The target is a mitochondrial inner membrane protease subunit from Eleutherozoa, or possibly one domain of it: MSTARKAFKIFIGGFVFGVGGSLTFFDKVGYFATVDGKSMQPVLNPIHETQRDIIFLNHFAVREYQLKRGDIVSLASPSRPDEVLIKRVIALEGDTIRTLSYKNRYVTIPEGHCWIEGDHHSVSLDSNYFGPVALGLVHARASRIIWPLHRQQRLEPRLPKDRQPISLSPSLVEELMEEYQEVESLELEDVQI

The starting design is a 63-residue minibinder: MSIFEELIELVDTLKEKGKLDKTTLVEILNKLSEAKKSGSVKSMKSKNAIMQIIKEIKKVLEQ

The site combines a strand region around target Tyr106 with a helical stretch from Pro170 to Gln181 and its flanking loops. The binder's second helix reaches from Tyr106 across to Tyr180, while its third lies along Val173, Leu176 and Met177. Every residue mentioned with a number above 63 belongs to the target, and the rest to the binder. Structures and binding outcomes alike are computer predictions, not measurements.

Round 1 mutates isoleucine 54 to proline and lysine 58 to arginine. Both lie in the third helix, Ile54 against target Leu176, Met177 and Tyr180, and Lys58 against Val173. Computed against the starting design, the pair is negative for binding and is dropped. Arg58 gains a salt bridge to Glu174, but Pro54 loses Tyr180. Proline lacks a backbone amide hydrogen and probably disturbs the helix.

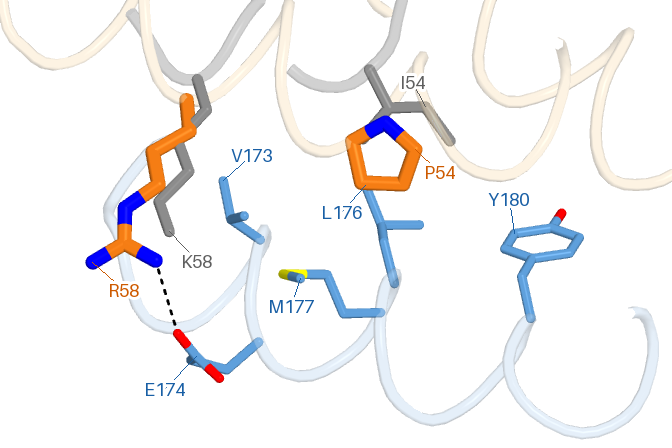
Isoleucine 54 to proline and lysine 58 to arginine, with old side chains gray, new ones orange, and target residues, including Glu174 and Tyr180, blue. Throughout, dashed lines are the polar contacts of just the one model drawn; the description keeps to bonds found in a majority of the models.

Round 2 changes isoleucine 50 to valine and lysine 58 to isoleucine. The old residues rest on target Tyr180 and Val173, respectively. Modelling places the variant below the running best. Both replacements keep those partners, while binder Ile54 gains Val173 and Leu29 loses Leu172. These shifts do not clearly explain the decline.

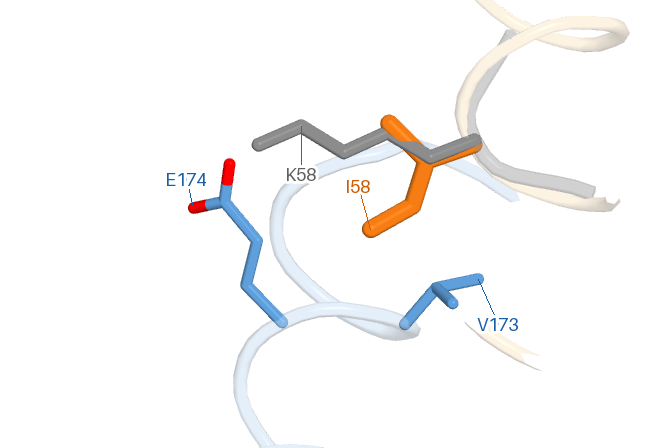
Lysine 58 to isoleucine, beside target Val173 and Glu174.

Round 3 tries leucine 29 to tyrosine and leucine 61 to valine. Leu29, in the second helix, touches target Tyr106 and Leu172; Leu61, late in the third, touches Ser169 and Pro170. Predicted affinity is severely compromised. No reliable bound arrangement emerges, so contacts cannot show whether the larger, more polar tyrosine or the shorter valine is responsible.

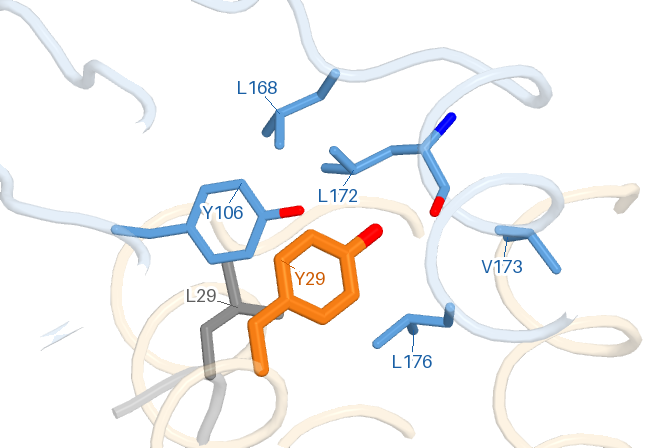
Leucine 29 to tyrosine, with target Tyr106, Leu172 and Leu176.

Round 4 mutates lysine 47 to arginine and isoleucine 54 to leucine. Lys47, early in the third helix, forms a salt bridge with target Glu187, and Ile54 sits against Leu176, Met177 and Tyr180. The variant is predicted to bind better and becomes the running best. Leu54 keeps those partners and adds Val173, whereas Arg47 only grazes the target. Leucine branches farther from the backbone and may fit this hydrophobic patch better, though neither mutation is tested alone.

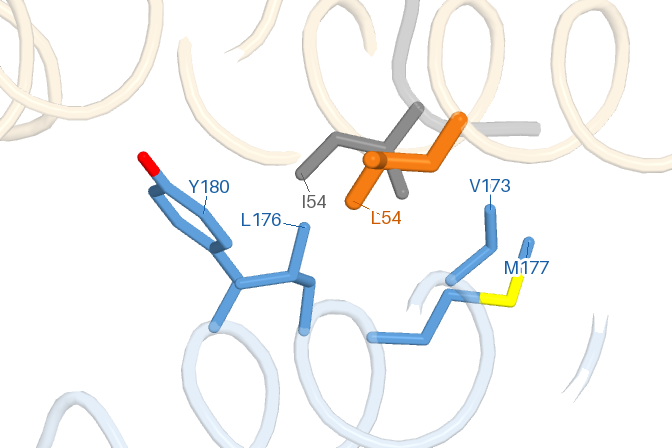
Isoleucine 54 to leucine, among target Val173, Leu176, Met177 and Tyr180.

Round 5 changes serine 33 to aspartate and isoleucine 50 to valine. Ser33, in the second helix, touches target Arg105, and Ile50 touches Tyr180. In the model this looks like a better binder than the running best, and both mutations are kept. Each position retains its partner, and binder Arg47 gains a salt bridge to Glu187. A negative charge beside Arg105 is a plausible benefit, although valine may contribute too.

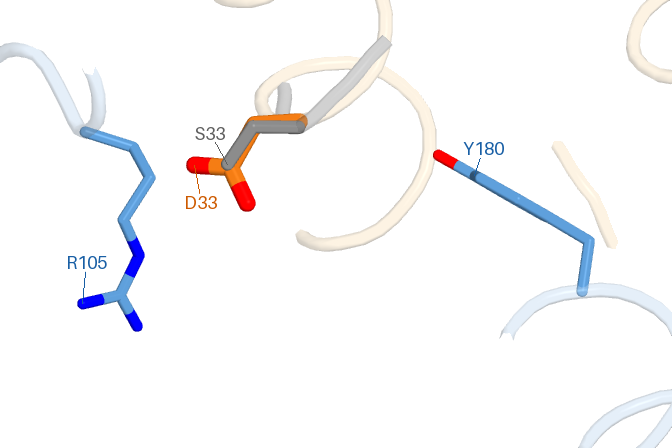
Serine 33 to aspartate, with target Arg105 and Tyr180.

Round 6 tests leucine 29 to isoleucine and isoleucine 57 to leucine. Leu29 leans on target Tyr106, while Ile57 scarcely reaches Val173. Relative to the running best, the computed effect on binding is negative. Ile29 adds Leu176, and Leu57 stays peripheral. The contacts offer no clear cause, but isoleucine's branching near the backbone may suit the second helix less well.

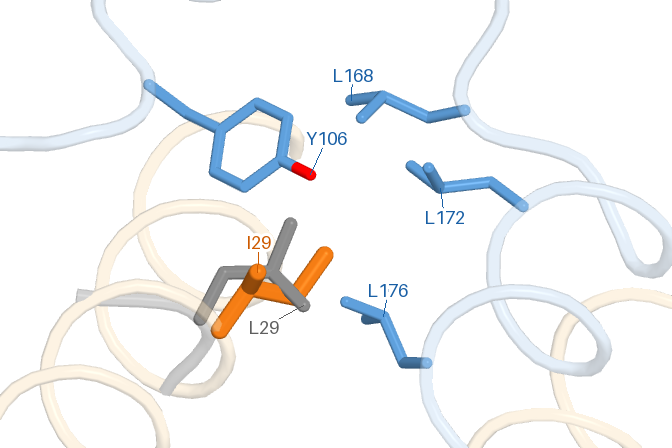
Leucine 29 to isoleucine, near target Tyr106 and Leu176.

Round 7 mutates arginine 47 to methionine and glutamate 62 to aspartate. Arg47 touches target Glu184 and pairs with Glu187; Glu62, near the binder's end, meets Pro170. The prediction puts the variant level with the running best, which stays unchanged. Met47 shifts to Tyr180, and Asp62 keeps Pro170. New hydrophobic contact may offset the lost salt bridge, or that bridge may be worth little.

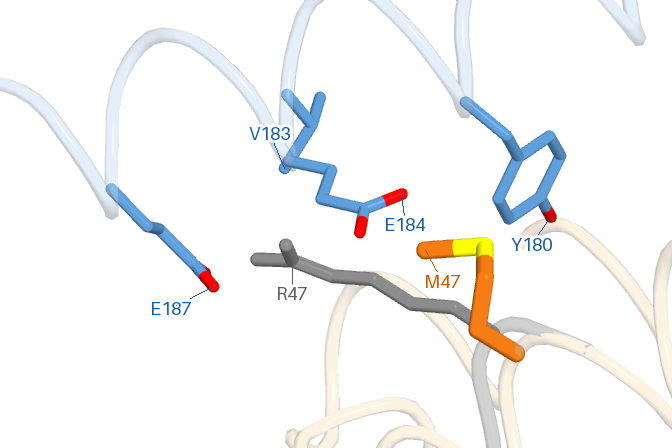
Arginine 47 to methionine, with target Tyr180, Glu184 and Glu187.

Round 8 tries arginine 47 to glutamine and lysine 58 to glutamate. Arg47 pairs with target Glu187, while Lys58 pairs with Glu174 and lies against Pro170 and Val173. Predicted affinity is essentially unaltered, and neither mutation is kept. Gln47 makes only glancing contact. Glu58 retains Pro170 and Val173 despite facing a like charge on Glu174, which suggests that neither salt bridge is essential.

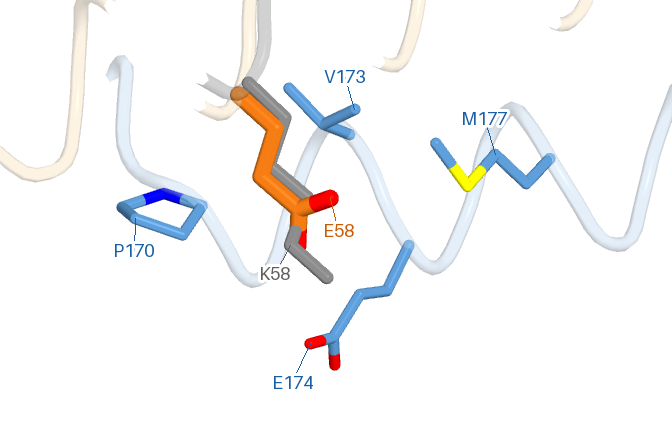
Lysine 58 to glutamate, beside target Pro170, Val173 and Glu174.

Round 9 changes leucine 32 to valine and aspartate 33 to alanine. The backbone of Leu32 hydrogen-bonds to target Tyr180, and Asp33 lies against Arg105. This variant is expected to bind worse than the running best. Val32 keeps the bond and adds packing against Tyr180, while Ala33 still touches Arg105. Losing the negative charge may be costly, as may valine's weaker preference for helices.

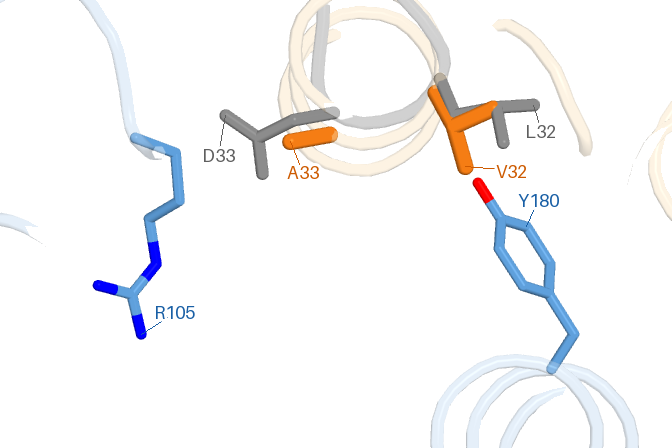
Aspartate 33 to alanine and leucine 32 to valine, with target Arg105 and Tyr180.

Round 10 revisits those contacts with target Tyr180 and Arg105, mutating leucine 32 to alanine and aspartate 33 to serine. As modelled, it looks like a worse binder than the running best. The backbone bond and the Arg105 contact both survive. Alanine suits helices, so a cause shared with the previous round is more likely the missing charge or the loss of leucine's bulk.

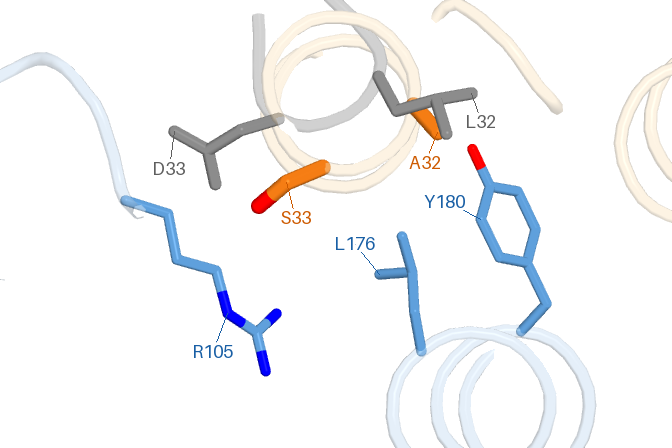
Aspartate 33 to serine and leucine 32 to alanine, with target Arg105, Leu176 and Tyr180.

Round 11 tests leucine 29 to phenylalanine and leucine 61 to methionine. Leu29 touches target Tyr106, and Leu61 covers Ser169 and Pro170. Computed binding is flat against the running best, so the leucines stay. Phe29 extends to Leu168, Leu172, Val173 and Leu176, and Met61 adds Val173. There seems to be room for these hydrophobic side chains, but more contacts need not mean a better design.

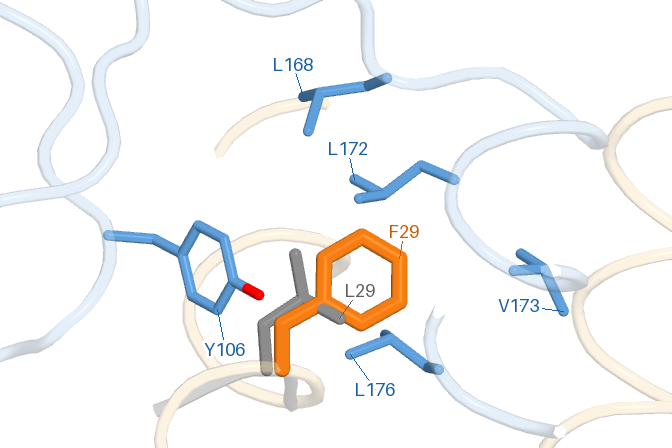
Leucine 29 to phenylalanine, among target Tyr106, Leu168, Leu172, Val173 and Leu176.

Round 12 mutates arginine 47 to serine and glutamate 62 to tyrosine. Arg47 engages target Glu184 and Glu187, and Glu62 touches Pro170. The calculation ranks the pair below the running best. Ser47 only brushes Glu184, while Tyr62 stays on Pro170. Since methionine and glutamine also give up the salt bridge, its loss alone is an unlikely cause; serine's shortness or tyrosine's bulk may matter.

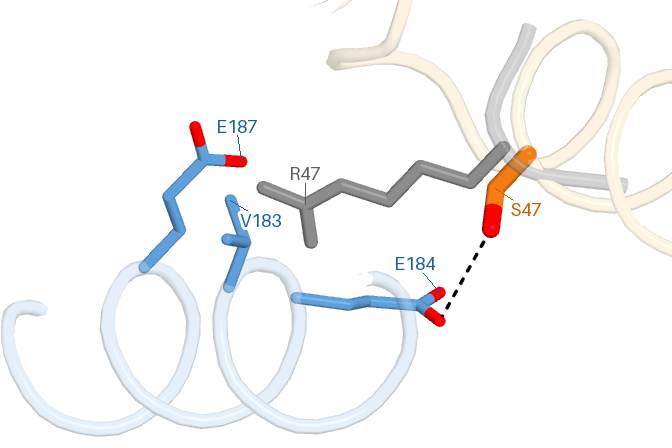
Arginine 47 to serine, near target Val183, Glu184 and Glu187.

Round 13 changes leucine 54 to valine and leucine 61 to alanine. Leu54 sits against target Val173, Leu176 and Met177, and Leu61 against Ser169 and Pro170. Predicted affinity falls sharply. Val54 no longer reaches Val173, and Ala61 loses both of leucine's partners. Shortening both side chains probably loosens the third helix's hydrophobic fit.

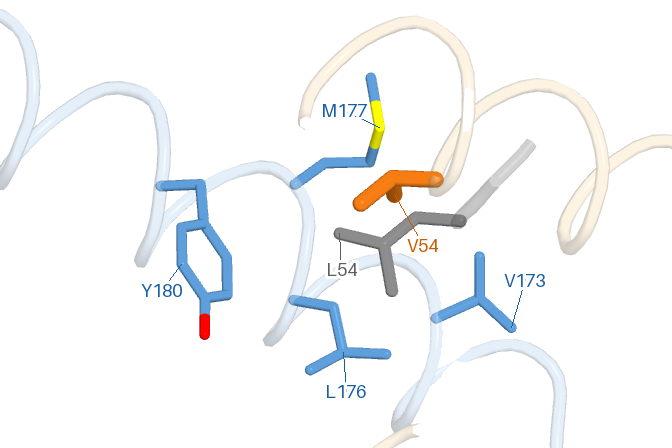
Leucine 54 to valine, with target Val173, Leu176 and Met177.

Round 14 tries asparagine 30 to glutamine and leucine 54 to methionine. Asn30, in the second helix, touches target Asn104 and Tyr106 and hydrogen-bonds to the backbone of Arg105 and Tyr106. Leu54 meets Val173, Leu176 and Met177. The variant is predicted to bind far worse than the running best. Gln30 keeps the hydrogen bonds but loses packing against Tyr106, Met54 loses Val173, and binder Leu32 and Lys36 let go of Tyr180. The longer side chains may shift a close-fitting interface.

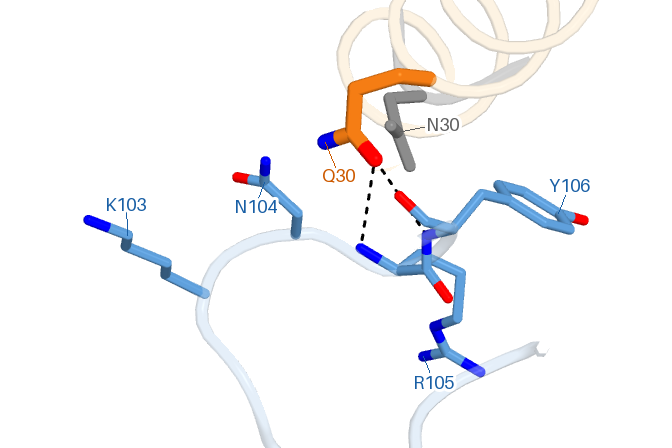
Asparagine 30 to glutamine, beside target Asn104, Arg105 and Tyr106.

Round 15 mutates methionine 44 to glutamine and arginine 47 to lysine. Met44, early in the third helix, grazes target Glu184, while Arg47 touches it and pairs with Glu187. In the prediction this looks like a better binder, and it becomes the running best. Gln44 has no stable target contact. Lys47 rests on Val183 and hydrogen-bonds to Ser185 and the backbone of Gln181 and Val183, while binder Lys42 gains a backbone bond to Leu186. This network plausibly secures the target's loop. Lys47 lacks these bonds in the starting design, so they may depend on Gln44 or the earlier mutations.

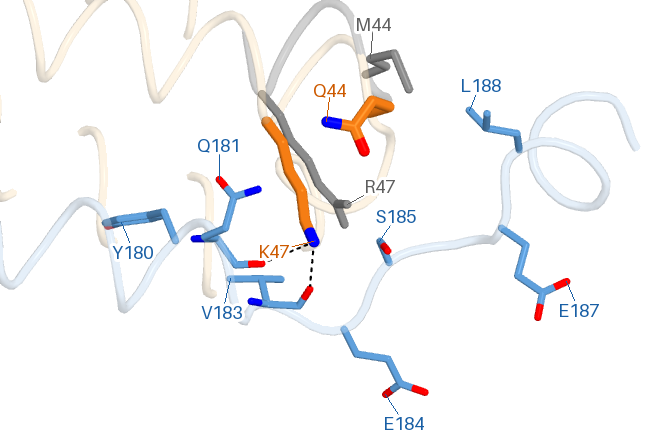
Arginine 47 to lysine and methionine 44 to glutamine, with target Gln181, Val183, Glu184 and Ser185.

Round 16 changes lysine 36 to serine and lysine 47 to valine. Lys36, in the second helix, pairs with target Glu179 and touches Tyr180 and Val183; Lys47 bonds to Gln181, Val183 and Ser185. Computed against the running best, the pair is negative for binding. Ser36 hydrogen-bonds to Tyr180, but Val47 makes only faint contact, and the bond from binder Lys42 to Leu186 disappears. The shorter, uncharged side chains probably cannot hold the loop.

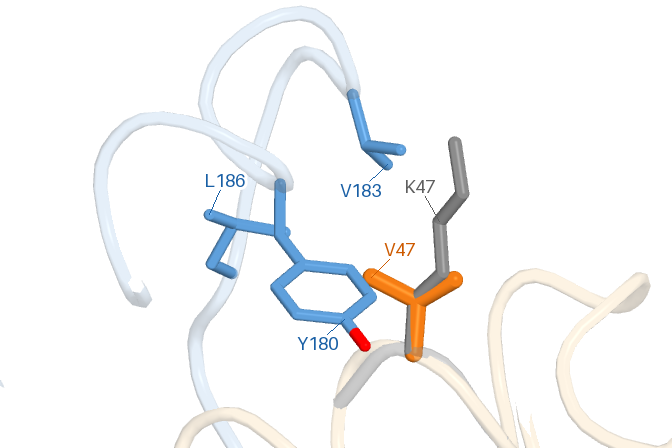
Lysine 47 to valine, with the old binder overlaid on the new pose, near target Tyr180, Val183 and Leu186.

The best design overall comes from round 15: MSIFEELIELVDTLKEKGKLDKTTLVEILNKLDEAKKSGSVKSQKSKNAVMQILKEIKKVLEQ

It carries serine 33 to aspartate, methionine 44 to glutamine, isoleucine 50 to valine and isoleucine 54 to leucine, with position 47 back at lysine. It is predicted to bind far better than the start, with a confidently modelled interface.

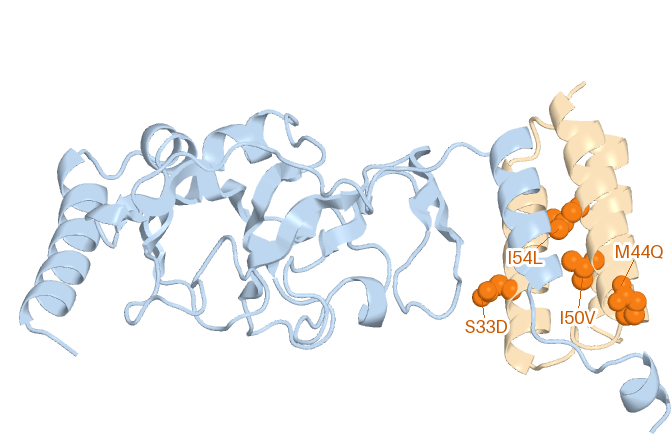
The final complex, with the target pale blue, the binder pale orange and side chains that differ from the start as orange spheres.

Because the mutations come in pairs, lessons about single positions remain inferences. Against the target's helix, the predictions favor leucine at binder position 54, spanning Val173, Leu176 and Met177, and a sizeable hydrophobic residue at 61 beside Pro170, with Leu32 and Val50 around Tyr180. Near target Tyr106, they favor leucine or phenylalanine at 29, asparagine at 30, and aspartate at 33 facing Arg105. At the loop around target Val183, they favor lysines at 36 and 47, accompanied by Gln44. The charge at 58 appears less important. They argue against proline, valine or methionine at 54, tyrosine or isoleucine at 29, lengthening 30, neutralizing 33, and small side chains at 32, 36, 47 or 61.